Scientist: Glycine and proline give a binder little side chain to grip, and charged neighbours are costly to strip of water. How does a nanobody hold a site with that chemistry? The target is 5-carboxymethyl-2-hydroxymuconate Delta-isomerase from Rhodobacterales.

Target sequence: MPHVLVEYSAPLEETHDIAGLFAHLFQAVKDTGVFPNPAAIKVRGVQSHHCVLGSEIQSLVHVTLRVMPGRDDETKASVTKAVLAALEEKLPDVGSLSVDIFDLEPATYAKRTI

Starting nanobody: AVQLQASGGGFVQPGGSLRLSCAASGFTGWIYYMGWFRQAPGKEREFVSYIDWKDDDPYYEDSVKGRFTISRDNSKNTVYLQMNSLRAEDTATYYCAALIRNSYTKLYKLYWGQGTQVTVSS

Folding the sequences together gives this model.
Amino acid sequence: MPHVLVEYSAPLEETHDIAGLFAHLFQAVKDTGVFPNPAAIKVRGVQSHHCVLGSEIQSLVHVTLRVMPGRDDETKASVTKAVLAALEEKLPDVGSLSVDIFDLEPATYAKRTI
Amino acid sequence: AVQLQASGGGFVQPGGSLRLSCAASGFTGWIYYMGWFRQAPGKEREFVSYIDWKDDDPYYEDSVKGRFTISRDNSKNTVYLQMNSLRAEDTATYYCAALIRNSYTKLYKLYWGQGTQVTVSS
Repeated sequence: MPHVLVEYSAPLEETHDIAGLFAHLFQAVKDTGVFPNPAAIKVRGVQSHHCVLGSEIQSLVHVTLRVMPGRDDETKASVTKAVLAALEEKLPDVGSLSVDIFDLEPATYAKRTI
Repeated sequence: AVQLQASGGGFVQPGGSLRLSCAASGFTGWIYYMGWFRQAPGKEREFVSYIDWKDDDPYYEDSVKGRFTISRDNSKNTVYLQMNSLRAEDTATYYCAALIRNSYTKLYKLYWGQGTQVTVSS
């Protein structure tokens, strides 16, 4: 049941197809084969209005995946690698692209879906 | 070592049918899920179908829903894909995948088979 949070430089909203990016990321996560219920994948985004990077091009996208625990590091790395490749495909001109993955704690997680 | 052995591919005319099978062996533990992915030449590998091993719940990619049926035989650790009403766009290498819990490490790992070719051509 992955939560996929996309943090992106606000100017990208005007220069790139952000809705199309989210659909592309949804498909990339599904195609990893790591998540057995595609209906549980949730992709959402938050704009960063102020960004300062140590590198030349001053735009970024950072994706955080929160997943249920139990997978080994190689399997989790296959997910972050696939998501990064999907970002690079749609955003070859963005200055910084990065992806994290974190196991959540099942004992403190609650949800409801209709 | 864990092995996923896929079979059942071949040549078929449009509208035809094929049945793929994939047997998992060489593990100590249990299967969380098994499923099928496919890769056409020059395209990325894409999801086709999964089955949740415990709940026997199938999931399908929209483009195959109603045409493909996934099923399992728990006694043989084998997943099947019945592919009906095949189209030219179904031509691809089909890979089976399994998420399997290792009894010693208690961790789940994703495993891939070698693939089996499906060609749909008139």

Colleague: Every structure and change in binding here is computed, not measured. Numbering runs sequentially along each chain rather than by an antibody scheme. In the starting model, the binder's CDR1, CDR2 and framework cover the target's K30 to P38 stretch, while CDR3 lies mainly along its G70 to T75 stretch.

Scientist: Binder Y33 hydrogen-bonds to the backbone of target G33 and V34 and rests against V34 and P36. Can Y33F be regarded as beneficial?

Colleague: No, it is predicted to be detrimental, and no reliable pose emerges. Phenylalanine keeps the ring but lacks the hydroxyl, which suggests that this polar group helps seat the starting design.

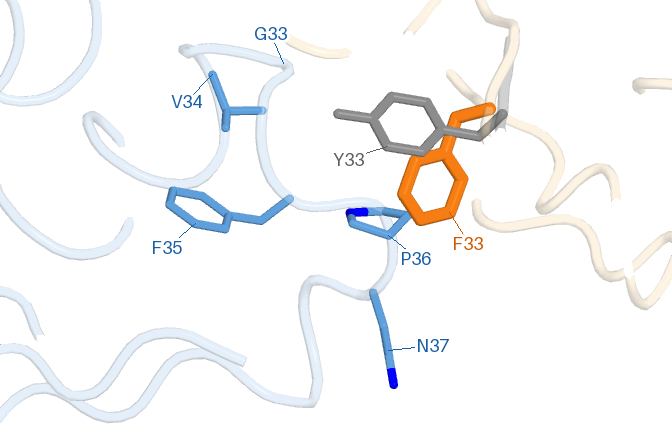
Y33F overlaid on the earlier pose beside target G33 to N37, with the old side chain gray, the new one orange and target residues blue. Only one of the repeated predictions is pictured each time, with dashes for its possible hydrogen bonds; only those that persist from model to model count as bonds in the text.

Scientist: Binder Y59 lies against target P36, N37 and P38, and binder L107 against target G70 and D72. Does Y33F/Y59F/L107Y leave binding intact?

Colleague: No, it impairs predicted binding and leaves the placement uncertain. Y33F is unfavorable alone, so this says little about the other mutations. The start remains the current lead.

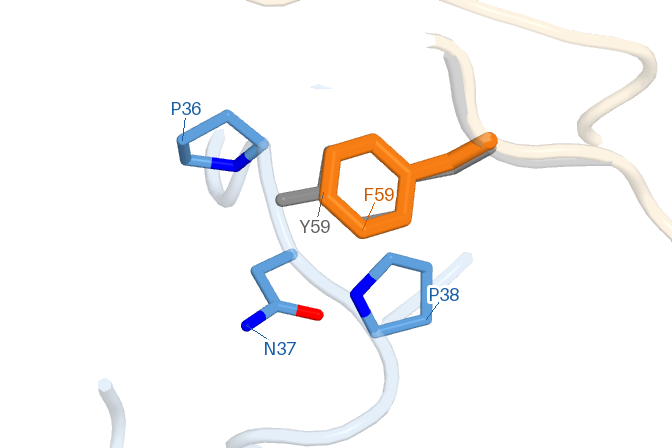
Y59F overlaid on the earlier pose, with target P36, N37 and P38.

Scientist: Binder W30 and Y104 make no lasting target contact, while Y108 pairs its backbone with that of target G70 and D72 and leans on G70. What's the binding outcome of W30S/Y104T/Y108L?

Colleague: A large predicted improvement, making this candidate the current lead. S30 and T104 also lack steady contacts. L108 keeps the backbone hydrogen bonds and rests on target R71 instead of G70. A smaller aliphatic side chain may suit that loop, but this candidate alone cannot apportion the credit.

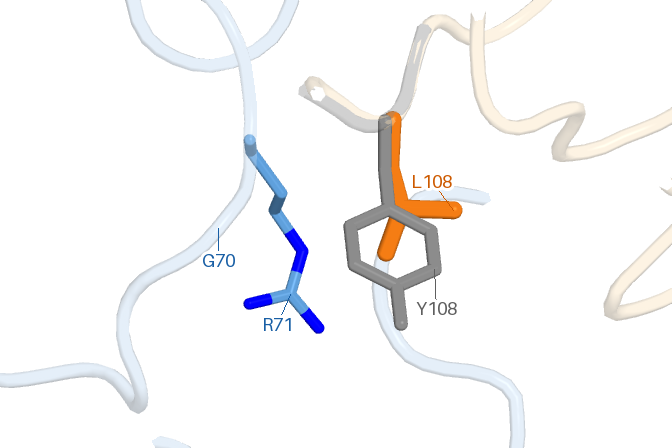
Y108L beside target G70 and R71.

Scientist: Binder L99, in CDR3, only grazes target V34. Does L99V reduce how well the binder holds on?

Colleague: Yes, the predicted hold is greatly reduced, with no dependable pose. So faint a contact hardly explains that. Perhaps leucine's reach helps fill the interface or support CDR3.

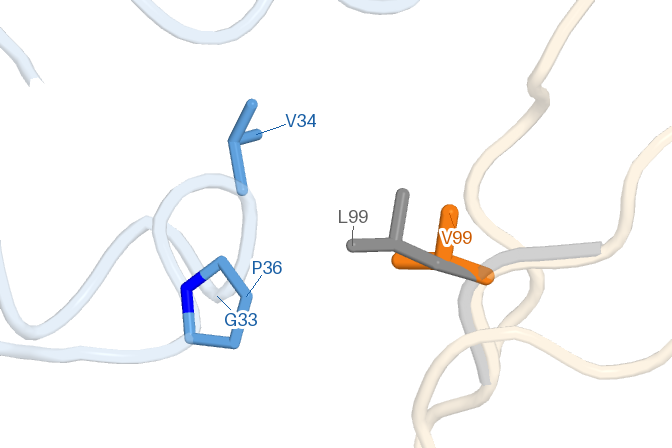
L99V overlaid on the earlier pose, with target G33, V34 and P36.

Scientist: In the current lead, Y59 touches target N37 and P38, and L108 lies along target G70 to D72. Binder L110 sits against target G33, with a backbone hydrogen bond to target T75. Does Y59F/L108V/L110T disrupt association?

Colleague: Yes, modelled association is severely disrupted, and the binder finds no convincing placement. The mutations affect both target stretches at once, so none can be singled out here.

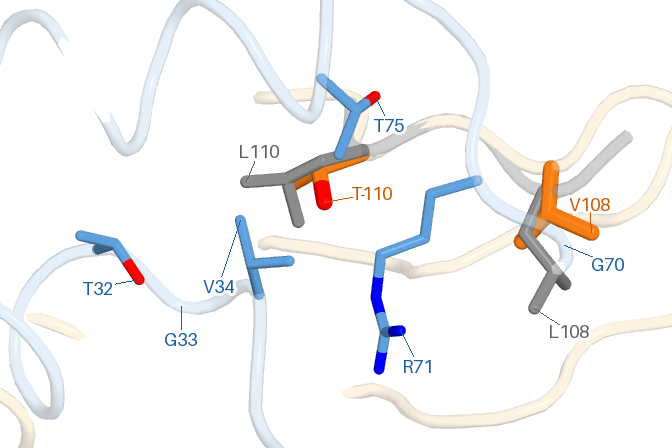
L108V/L110T overlaid on the earlier pose, with target T32 to V34, G70, R71 and T75.

Scientist: Binder D57, in CDR2, has no steady contact with the target. Is D57E something I'd regret ordering?

Colleague: No, it is expected to improve binding, and it joins the current lead. E57 keeps the negative charge on a longer side chain but has no steady target partner either, so the contacts do not explain the gain.

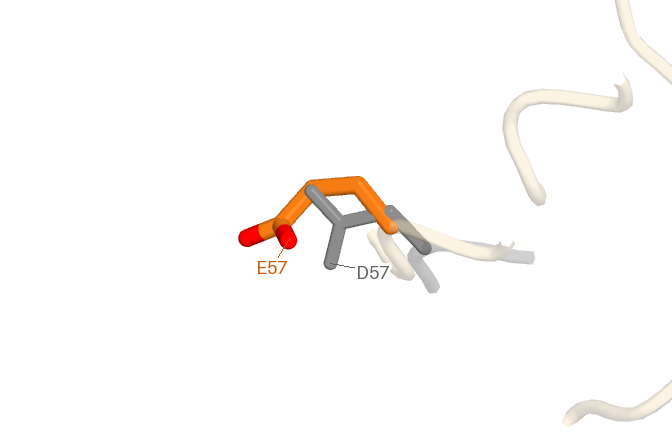
D57E, with no target residue near enough to draw.

Scientist: Can L110T alone be regarded as beneficial, given that the leucine meets target G33 and T75?

Colleague: No, it is predicted to be strongly detrimental. T110 hydrogen-bonds to the backbone of target G33, but the T75 bond is gone. Binder L108 loses its contact with target R71 and its backbone bond to D72, and binder K109 comes off target D72. Leucine's nonpolar bulk probably positions this part of CDR3 in a way the new polar bond cannot.

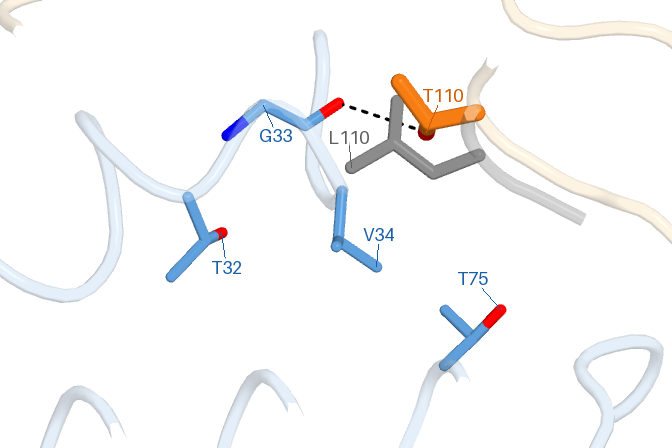
L110T beside target T32, G33, V34 and T75.

Scientist: In the current lead, Y33 touches only target P36, L99 lies against target V34 and P36, and L107 still covers target G70 and D72. Does Y33N/L99F/L107F leave binding intact?

Colleague: No, computed binding is badly impaired, with no trustworthy pose. Removing a ring from the proline while enlarging both leucines could leave a gap in one place and crowding in others, though the effects cannot be separated.

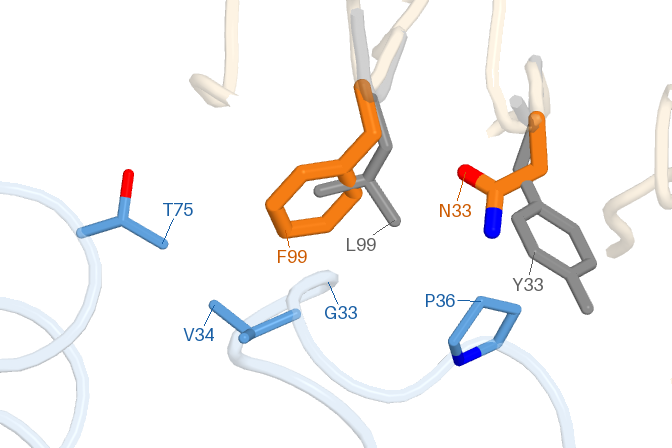
Y33N/L99F overlaid on the earlier pose, with target G33, V34, P36 and T75.

Scientist: Binder L108 rests on target R71 and bonds through its backbone to target G70 and D72. What's the binding outcome of restoring tyrosine with L108Y?

Colleague: A predicted reduction. Y108 keeps those bonds and touches both G70 and R71, but binder L99 loses target P36. The ring may shift CDR3 at a cost elsewhere. This suggests that Y108L contributes to the earlier combined gain.

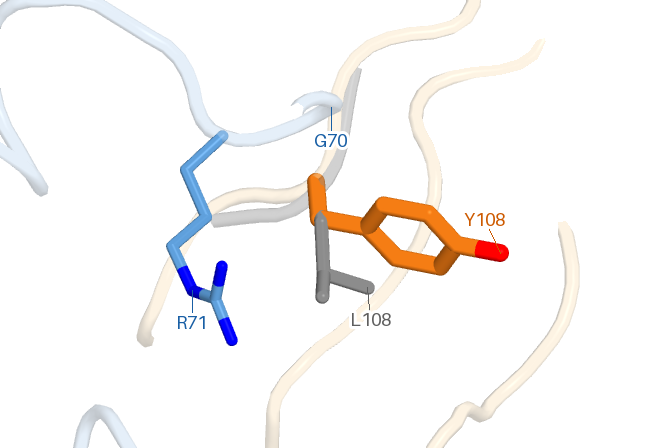
L108Y beside target G70 and R71.

Scientist: Binder Y59 spans target P36 to P38, binder K106 just brushes target G70, and binder L110 meets target G33 and T75. Does Y59T/K106Y/L110H loosen the hold?

Colleague: Yes, the modelled hold is much weaker, and the pose is unresolved. Losing the ring at 59 or the leucine at 110 could each matter, and the part played by K106Y is unknown.

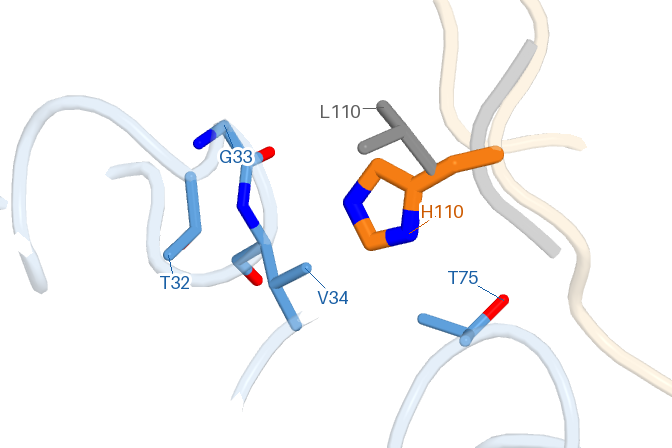
L110H overlaid on the earlier pose, with target T32, G33, V34 and T75.

Scientist: Does L110E, replacing that same leucine beside target G33 and T75, disrupt association?

Colleague: Yes, severely in the prediction, which offers no reliable pose. A carboxylate would probably have to shed water against the target's backbone with little compensation. As with threonine, a polar group seems a poor substitute for leucine.

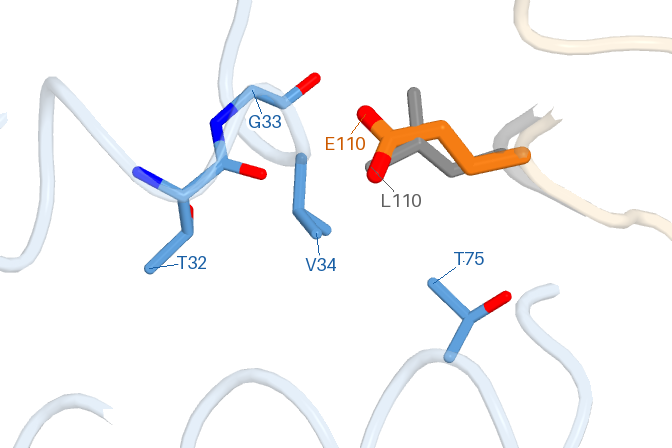
L110E overlaid on the earlier pose, with target T32, G33, V34 and T75.

Scientist: Y59A removes the CDR2 ring lying over target P36, N37 and P38. Would I regret ordering it?

Colleague: Probably, since predicted binding gets worse. A59 only skims target P38. Binder Y50 gives up its hydrogen bond and packing with target G33 and picks up N37. Binder L99 loses target P36, while binder L108 gains target G70. The ring seems both to cover the proline-bearing stretch and to keep other contacts aligned.

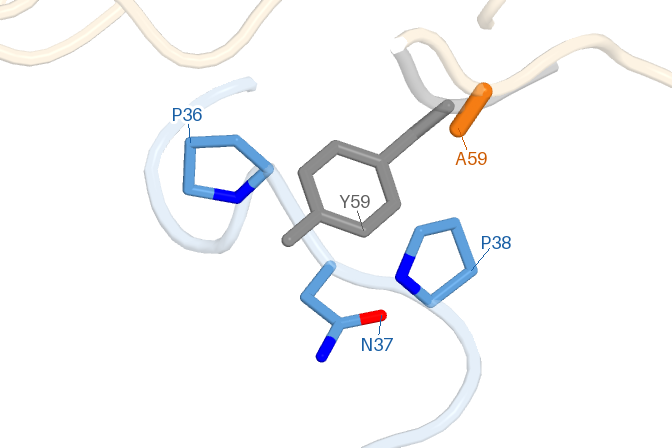
Y59A beside target P36, N37 and P38.

Scientist: Binder L107, in CDR3, rests against target G70 and D72. Can L107S be regarded as beneficial?

Colleague: No, it is computed to be highly detrimental. S107 scarcely reaches either residue, binder L99 loses target P36, and binder L110 loses its bond to target T75. Serine is probably too short to brace CDR3 against this loop.

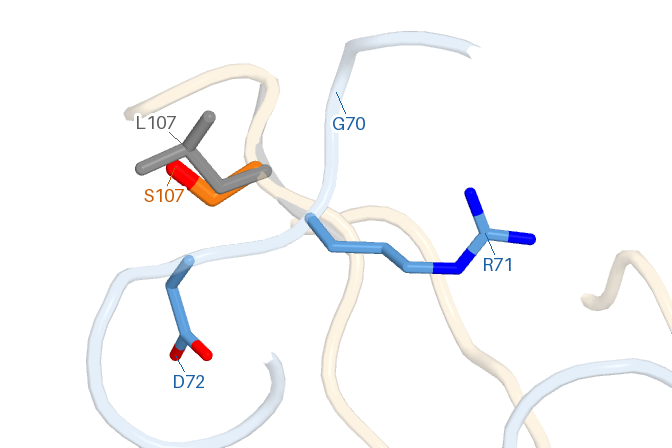
L107S beside target G70, R71 and D72.

Scientist: Does L107R, at the same contact with target G70 and D72, leave binding intact?

Colleague: No, it is expected to impair binding. R107 touches D72 without a salt bridge and no longer covers G70. Binder L108 picks up target G70, while binder L99 loses target P36. Arginine's long stem may partly replace leucine, which would explain a smaller loss than with serine, but a nearby opposite charge does not guarantee an ion pair.

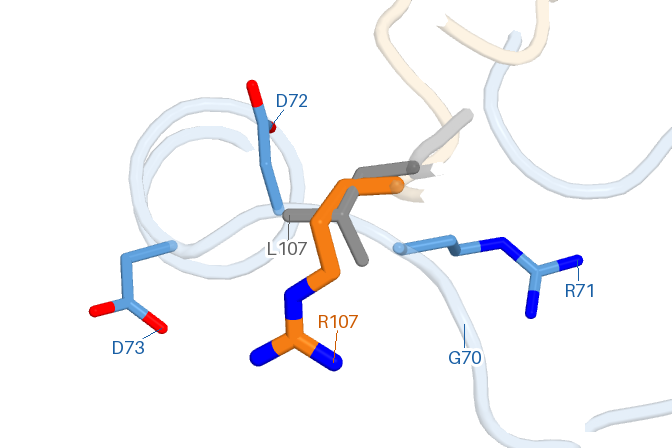
L107R beside target G70, R71, D72 and D73.

Scientist: The current lead still has L108, touching target R71 and backbone-bonded to target G70 and D72. What's the binding outcome of L108I?

Colleague: A predicted improvement, so this candidate becomes the current lead. I108 retains the backbone bonds but loses the R71 contact, so added packing does not explain it. Isoleucine branches next to the backbone and tends to favor an extended chain, which might steady those bonds. Valine shares that trait, but its candidate also carries the damaging L110T and cannot test the idea.

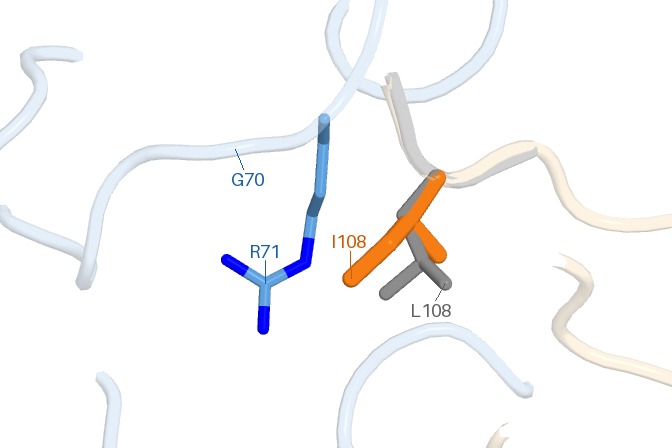
L108I beside target G70 and R71.

Scientist: Binder L107 and I108 engage target G70 and D72, and binder L110 engages target G33 and T75. Does L107F/I108Q/L110R weaken the hold?

Colleague: Yes, the predicted hold falls sharply, with no credible placement. A charge at 110 is a plausible cause, given the single mutations there, but the other changes may contribute.

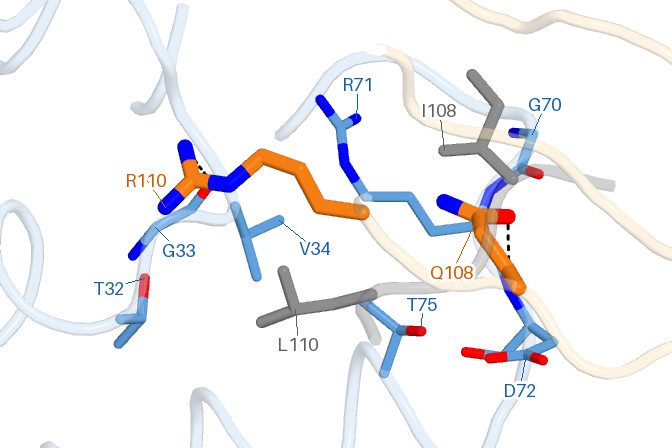
I108Q/L110R with target T32 to V34, G70 to D72 and T75.

Scientist: Binder K106 lightly touches target G70, next to L107 on target G70 and D72, while L110 remains against target G33 and T75. Does K106N/L107N/L110Y disrupt association?

Colleague: Yes, computed association is heavily disrupted, and no pose is dependable. Both leucines are sensitive to single mutations, so replacing them together is a likely cause, although none of these mutations is isolated.

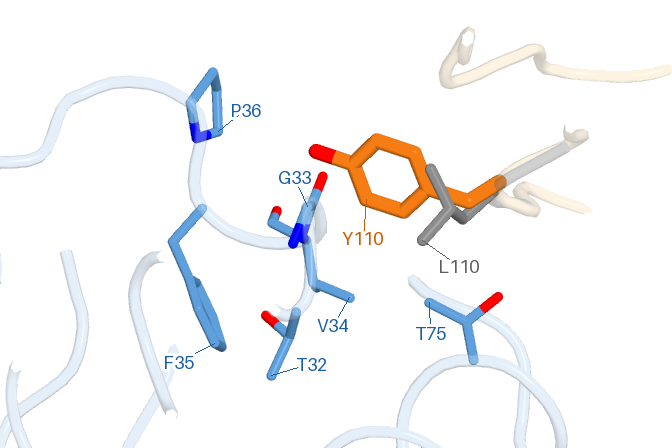
L110Y overlaid on the earlier pose, with target T32 to P36 and T75.

Scientist: Which candidate ranks best overall?

Colleague: The one carrying W30S/D57E/Y104T/Y108I relative to the start. It is predicted to bind far better, and its interface is modelled with confidence.

Its sequence: AVQLQASGGGFVQPGGSLRLSCAASGFTGSIYYMGWFRQAPGKEREFVSYIDWKDDEPYYEDSVKGRFTISRDNSKNTVYLQMNSLRAEDTATYYCAALIRNSTTKLIKLYWGQGTQVTVSS

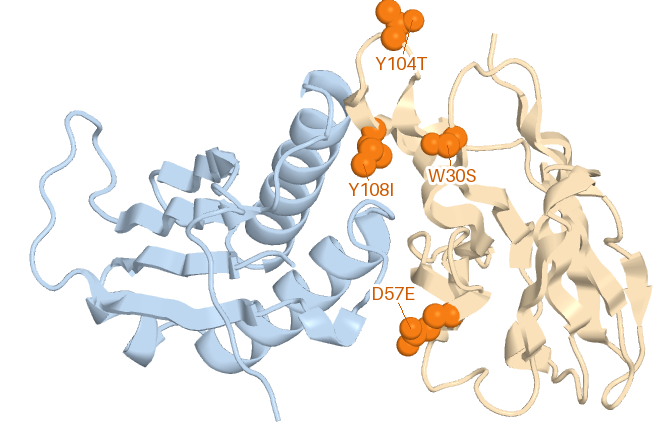
The whole final complex, with the target pale blue, the binder pale orange and side chains that differ from the start as orange spheres.

Scientist: What does this target want from a binder?

Colleague: The predictions favor nonpolar cover for its glycines and prolines, combined with hydrogen bonds to its backbone. Over target G33 to P38, that means binder tyrosines at 33, 50 and 59 and leucine at 99. The Y33 hydroxyl appears useful at the start, though its bonds are absent from the final model. Binder F37 and F47 add framework packing, and binder E61 and K109 form salt bridges with target K30 and E74, respectively. Those roles, like that of Y50, rest on modelled contacts alone.

Along target G70 to T75, the predictions favor binder leucine at 107, isoleucine over leucine over tyrosine at the backbone-bonded 108, and leucine at 110, which also reaches target G33. They argue against trimming binder positions 59, 99 or 107, putting polar or charged groups at 107 or 110, and accepting a new local contact that unseats others across the interface.